# Designing a minibinder for a phage head-tail adaptor protein

The target is a head-tail adaptor protein from unclassified Caudoviricetes.

Target sequence: MIDVAEAIDEEAVQVAWRTFAADTYSHGNLVPGAATPSTLWAMIQPASGRTMSDVPEGLRVEVALVGWSRTSVAVDNEIDYGGETYRVGWVKPWPMGNYTKFAMMKKVAA

Starting binder: SDYFLSDEEVERYLDKLFAEGYTLNEAMAKAVRKAFEQVRELKEEARETGRKPPPHAERKGEYLDIIEDAYEKELKKLEQ

Co-folded model of the target and the binder:
Amino acid sequence: MIDVAEAIDEEAVQVAWRTFAADTYSHGNLVPGAATPSTLWAMIQPASGRTMSDVPEGLRVEVALVGWSRTSVAVDNEIDYGGETYRVGWVKPWPMGNYTKFAMMKKVAA
Amino acid sequence: SDYFLSDEEVERYLDKLFAEGYTLNEAMAKAVRKAFEQVRELKEEARETGRKPPPHAERKGEYLDIIEDAYEKELKKLEQ
Repeated sequence: MIDVAEAIDEEAVQVAWRTFAADTYSHGNLVPGAATPSTLWAMIQPASGRTMSDVPEGLRVEVALVGWSRTSVAVDNEIDYGGETYRVGWVKPWPMGNYTKFAMMKKVAA
Repeated sequence: SDYFLSDEEVERYLDKLFAEGYTLNEAMAKAVRKAFEQVRELKEEARETGRKPPPHAERKGEYLDIIEDAYEKELKKLEQ
């Protein structure tokens, strides 16, 4: 069976990917969730043109890259691409095509 | 002659596949593969002739978005 995710996989590159546990509170302080490193297969390209049309207007200026993956990428995940680290700022799941479109911006140093 | 050049051409191709009995997912996957193959062919033609590739040859994601839009339009028709 061939689906859209299989076509995307043929164009995908493998990148480092980090997911995060939920934030918690300890003694009244916010404790950021722990990172889990893994890898992700995604088709990634510069943010441009039509690929930005469904990204919320307030986010567009910050988006550097757009990606597509069979993997369920989530907001605030981190991805390393081309020697830089990016934070996922927006996602659009496409269950019928078995993939998720996402937009990411350069991670600002904490 | 078989190149996707516009939203309308993509929509006609999907309609053809639906009429042939493909599911929405199968038709979308075939359209995406055709578009990605077209991108590869246009890049190769440009390399062979020394010309600059046309803009759509550099934007696989743009074709994916065009096909997504056509898919949603077809889905709405089936819900009618």

All structures and effects here come from comparing computed predictions, not from measurements.

## 1. What does F36L/E62P do to the starting binder?

Predicted binding is far weaker, and the starting binder remains the working design. Its F36, in helix 2, rests against target E11 and M43, while its E62, in helix 3, lies against target R50 and T51. The variant cannot be placed reliably. Proline may disturb the helix, but either replacement could be responsible.

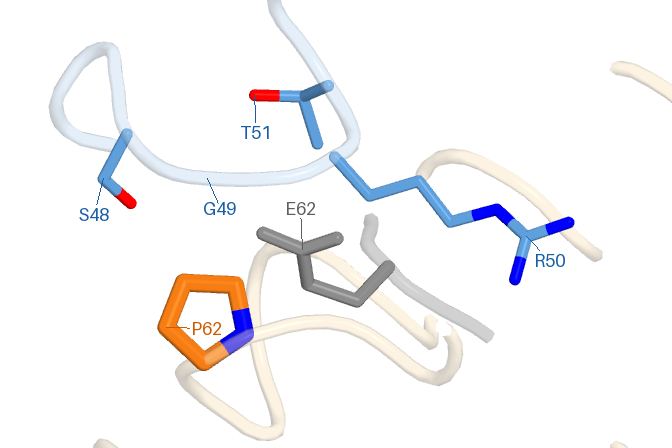
E62P, laid onto the earlier pose near target S48, R50 and T51, with the old side chain gray, the new one orange and target residues blue. Each close-up shows one of several predicted models, with close polar atoms joined by dashes; only those that persist from model to model count as bonds in the text.

## 2. How does R33M/G61D/E62D fare?

Computed binding goes down, so the set is dropped. Binder R33 had formed salt bridges with target E6 and E10, and the backbone of G61 had hydrogen-bonded to target Q45. Methionine cannot form salt bridges, and aspartate might crowd the glycine site, but the variant's position is too uncertain to tell.

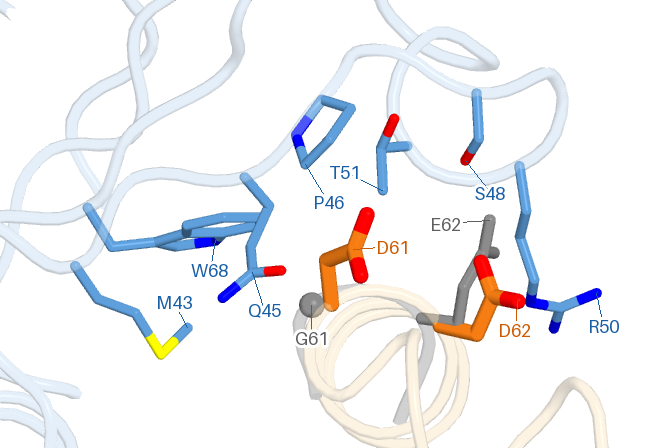
G61D/E62D near target Q45, R50 and T51.

## 3. What about D69Q?

Predicted binding is essentially unchanged, and D69 stays. Its salt bridge from helix 3 to target R50 becomes a hydrogen bond, suggesting that a neutral polar partner serves about as well.

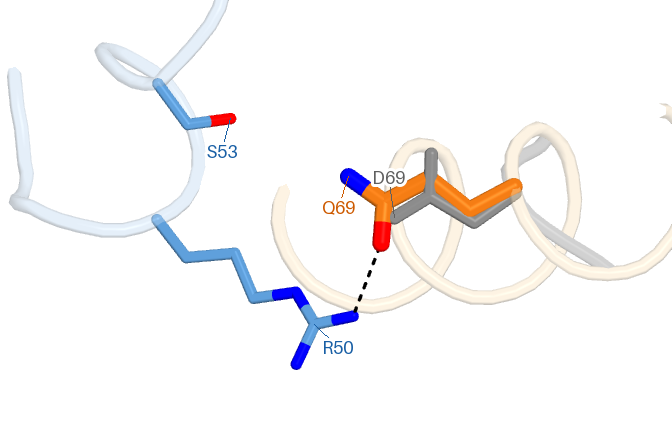
D69Q beside target R50 and S53.

## 4. What follows from R40K/E62Y/E72W?

Predicted affinity decreases, and none is kept. The replacements alter a salt bridge from binder R40 to target E11, E62's contact with target R50 and T51, and E72's contact with target W94. No dependable pose emerges to explain the loss.

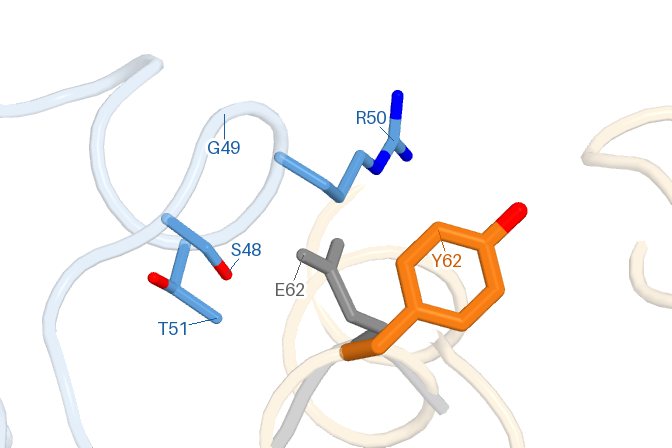
E62Y near target S48, R50 and T51.

## 5. Does D7A/R33Q/K60R make a difference?

Computed binding holds about level, so the working design stands. In helix 1, A7 gives up the salt bridge to target R50. Binder Q33 loses the bridges to target E6 and E10, while R60 preserves lysine's pairing with target E11. The lost bridges seem dispensable, although opposing effects could cancel.

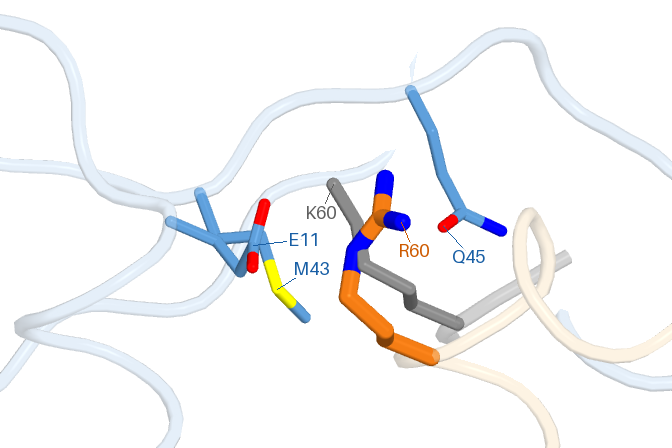
K60R among target E11, M43 and Q45.

## 6. How does the binder respond to E62K/I66L?

Predicted binding is reduced, and the pair is discarded. Both original side chains lie against target R50. Lysine could be repelled by that arginine, but this is a guess, since no reliable pose is found and two residues change together.

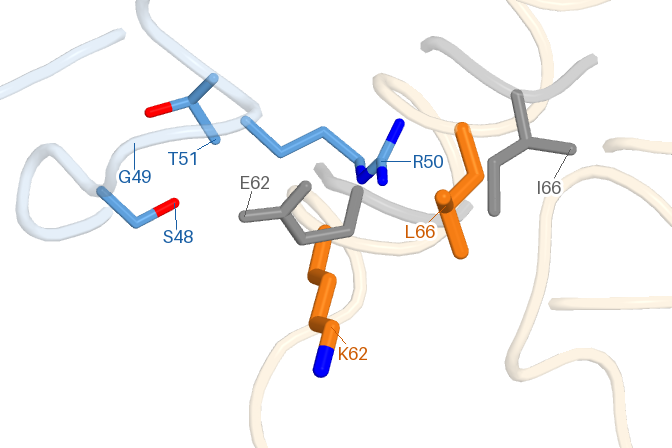
E62K/I66L near target R50 and T51.

## 7. What comes of D7I/F36L/K60R?

Computed binding drops steeply, and the set is rejected. The model cannot settle where this variant sits. Step 5 tolerated both K60R and the loss of binder D7's salt bridge, so suspicion falls on F36L, which shrinks the side chain facing target E11 and M43.

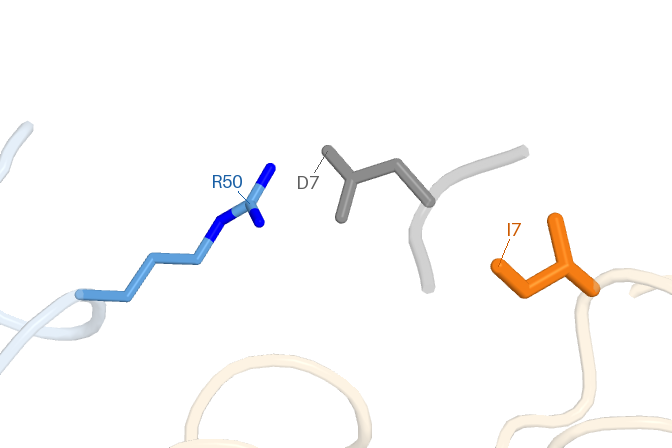
D7I, laid onto the earlier pose near target R50.

## 8. What is the effect of E68M?

Predicted affinity increases, and this becomes the working design. The glutamate in helix 3 had hydrogen-bonded to target Y99, but lay against W94 and near the like charge of D54. Methionine nestles against target W94, M96 and Y99, and binder D65 gains a hydrogen bond to target W68. A flexible nonpolar side chain probably suits this aromatic patch while relieving repulsion.

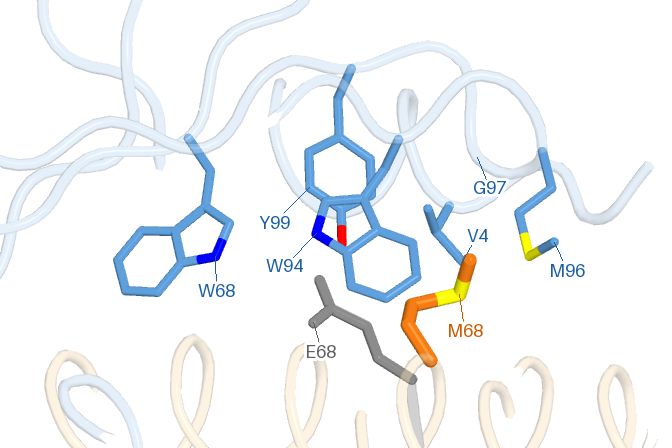
E68M among target W94, M96 and Y99.

## 9. Where does I66W lead?

Predicted binding is weaker, so I66 stays. Tryptophan leans on target R50 just as isoleucine did. The extra bulk finds no new partner, and the contacts do not explain the decline.

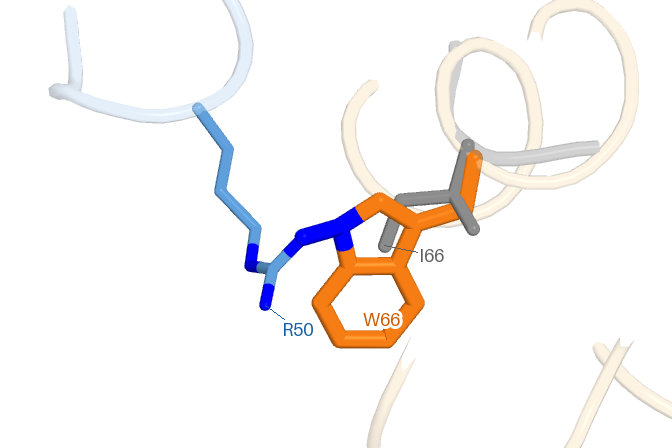
I66W beside target R50.

## 10. How does I66L/M68I compare?

Computed binding goes down, and neither is retained. Binder L66 still meets target R50, but I68 reaches only W94, losing M96 and Y99. The hydrogen bond from binder D65 to target W68 also disappears. The shorter, branched isoleucine may cover the patch poorly, though I66L could contribute.

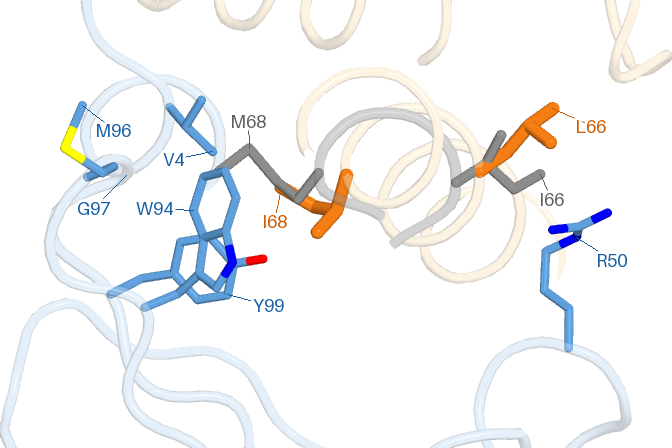
I66L/M68I with target R50, W94, M96 and Y99.

## 11. What happens with D7Y/Y71I?

Predicted binding is improved, and both join the working design. Binder Y7 only grazes target R50, losing the salt bridge. In helix 3, I71 keeps tyrosine's contact with target M96 but lets go of I2, while binder M28 shifts from I2 to M96. Better nonpolar packing around M96 is plausible, but neither replacement is tested alone.

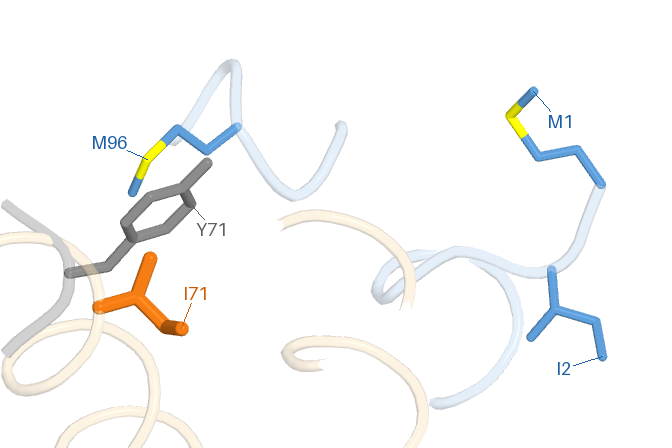
Y71I near target M1, I2 and M96.

## 12. What does F36L do on its own?

Predicted affinity decreases sharply, so F36 stays. Phenylalanine spans target A7, E11 and M43, whereas leucine reaches only A7. Binder V32 also loses contact with target V4. The broad ring appears to seat helix 2 in a way leucine cannot, which could account for steps 1 and 7.

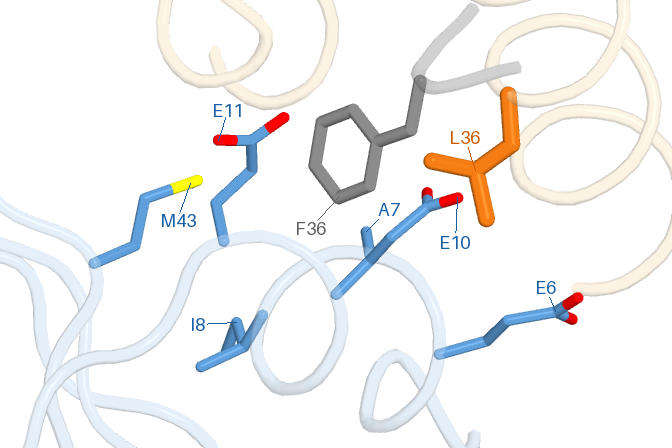
F36L near target A7, E11 and M43.

## 13. What is the result of E58M/I71V/L75K?

Computed binding goes up, and all three are carried forward. Binder M58, in a loop, has no lasting target contact. V71 still touches target M96, while K75 only brushes it, unlike the leucine before. The gains appear at unchanged binder residues: R59 now lies along target Q45 and hydrogen-bonds to the P46 backbone, and K60 meets M43. The loop may settle more favorably, but no single replacement can be credited.

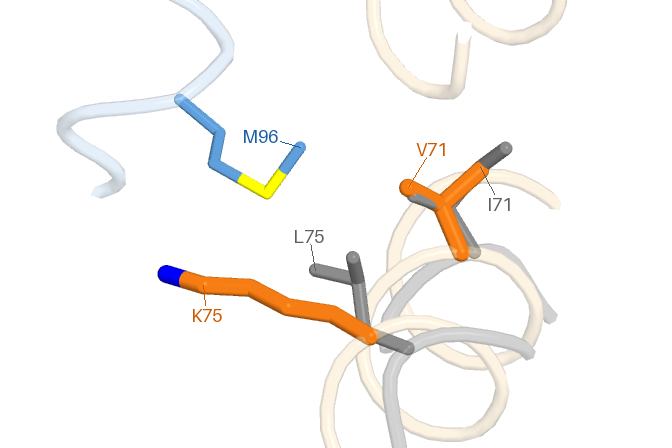
I71V/L75K beside target M96.

## 14. What if M68E restores the glutamate?

Predicted binding is weaker, and methionine remains. Binder E68 gains a salt bridge to target K92 and a hydrogen bond to W94, but loses Y99 and again sits near the negative D54. Binder D65 also parts from target W68. The new polar contacts apparently cannot repay those costs, in agreement with step 8.

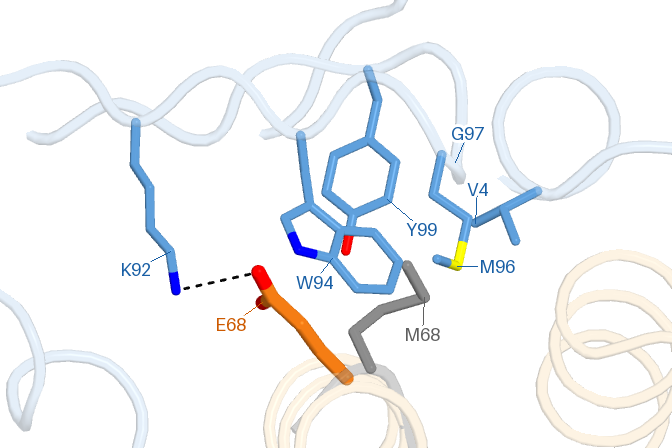
M68E near target K92, W94 and Y99.

## 15. Does T23S matter?

Predicted affinity stays about the same, and T23 is kept. Neither threonine nor serine makes a persistent target contact from this binder loop, which likely explains the indifference.

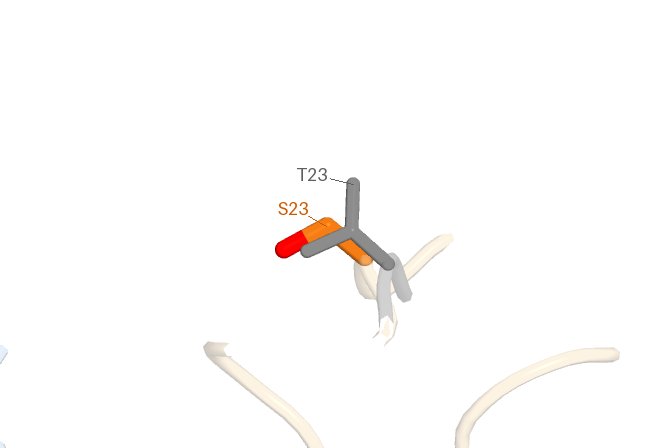
T23S, with no target residue close enough to draw.

## 16. What does M68E/D69R bring?

Predicted binding is reduced, so both are left behind. Binder E68 again approaches target D54. R69 hydrogen-bonds to target S53, but replaces the salt bridge to R50 with a meeting of positive charges. That looks unfavorable, yet M68E alone already lowers computed binding, so arginine's share is unclear.

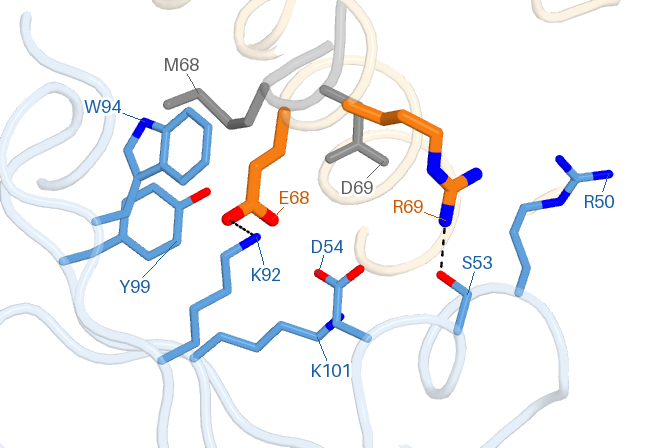
M68E/D69R near target R50, S53, D54 and W94.

## 17. How does F36L fare in the current working design?

Computed binding again falls a long way, and F36 is retained. Leucine keeps only target A7. Binder R40 switches its salt bridge from target E11 to E10, and binder K43 and K60 form new bridges to E11 and E10, respectively. These evidently cannot substitute for the ring.

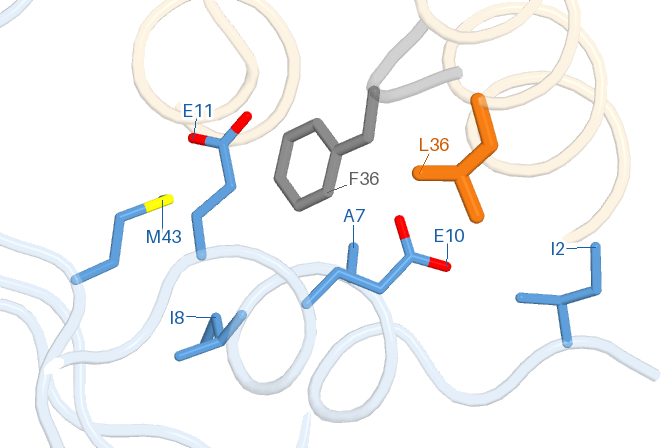
F36L near target A7, E10, E11 and M43.

## 18. And F36L/M68E together?

Predicted binding is much weaker, and the pair is set aside. Binder L36 loses target E11 and M43, E68 sits near target D54, and L64 slips off target I8. A salt bridge to target K92 and a hydrogen bond to Y99 from E68 bring no rescue, consistent with each replacement's separate result.

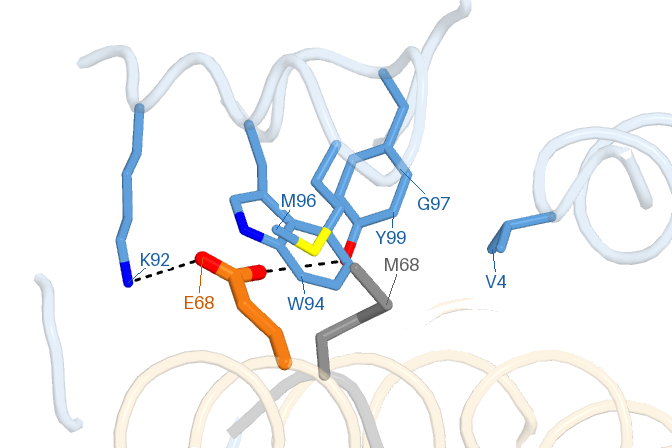
M68E near target K92, W94 and Y99.

## 19. What does E62S change?

Predicted affinity decreases greatly, so E62 stays. The glutamate hydrogen-bonds to target Q45 and rests on T51, while serine scarcely reaches either. Binder R59 also loses its hydrogen bonds to target S48 and the P46 backbone. Glutamate's length and acidic tip may together organize this region, which fits the losses in every variant carrying proline, aspartate, tyrosine or lysine here.

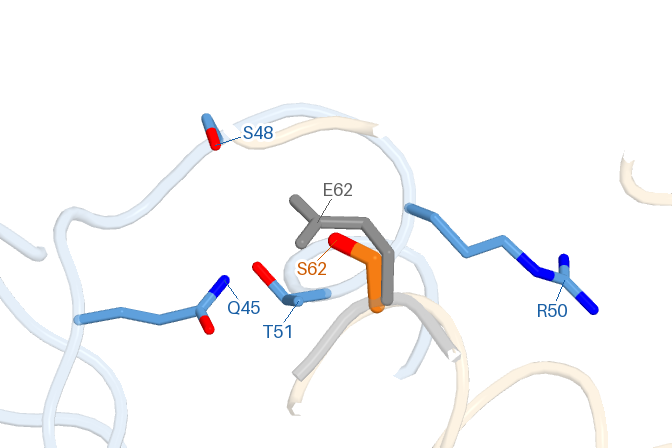
E62S near target Q45, R50 and T51.

## What does this target want from a binder?

The best design comes from step 13. It carries D7Y/E58M/E68M/Y71V/L75K relative to the start, and its predicted binding is far stronger, with a confidently modelled interface.

Final binder: SDYFLSYEEVERYLDKLFAEGYTLNEAMAKAVRKAFEQVRELKEEARETGRKPPPHAMRKGEYLDIIMDAVEKEKKKLEQ

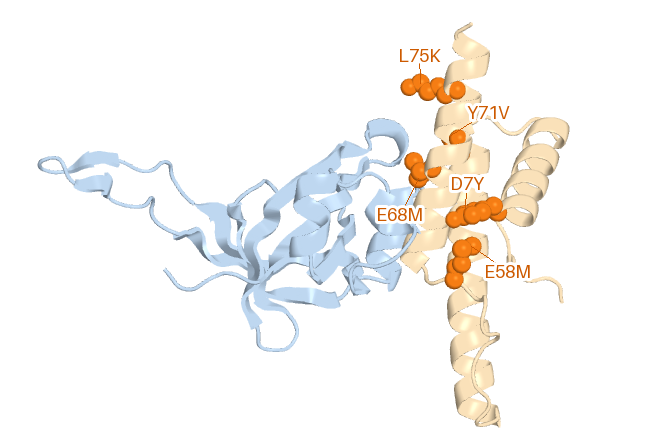
The final complex, with the target pale blue, the binder pale orange and side chains that differ from the start as orange spheres.

The predictions most clearly favor phenylalanine at binder position 36, spanning target A7, E11 and M43, and glutamate at 62, reaching target Q45 and T51. They also favor methionine at 68 against target W94 and Y99, and isoleucine over tryptophan at 66 beside target R50. At 69, aspartate or glutamine can partner R50.

Other contacts are less directly tested. Nonpolar binder residues L24, M28 and V71 gather around target M96, while V32 and L64 cover target V4 and I8, respectively. Binder R40 and K60 pair with target E11, D65 with K101, and R59 and the G61 backbone hydrogen-bond along target Q45 to S48.

The predictions argue against leucine at 36, a short side chain at 62 and glutamate at 68, near target D54. Extra salt bridges do not make up for lost packing in these models, and those from binder positions 7 and 33 appear optional.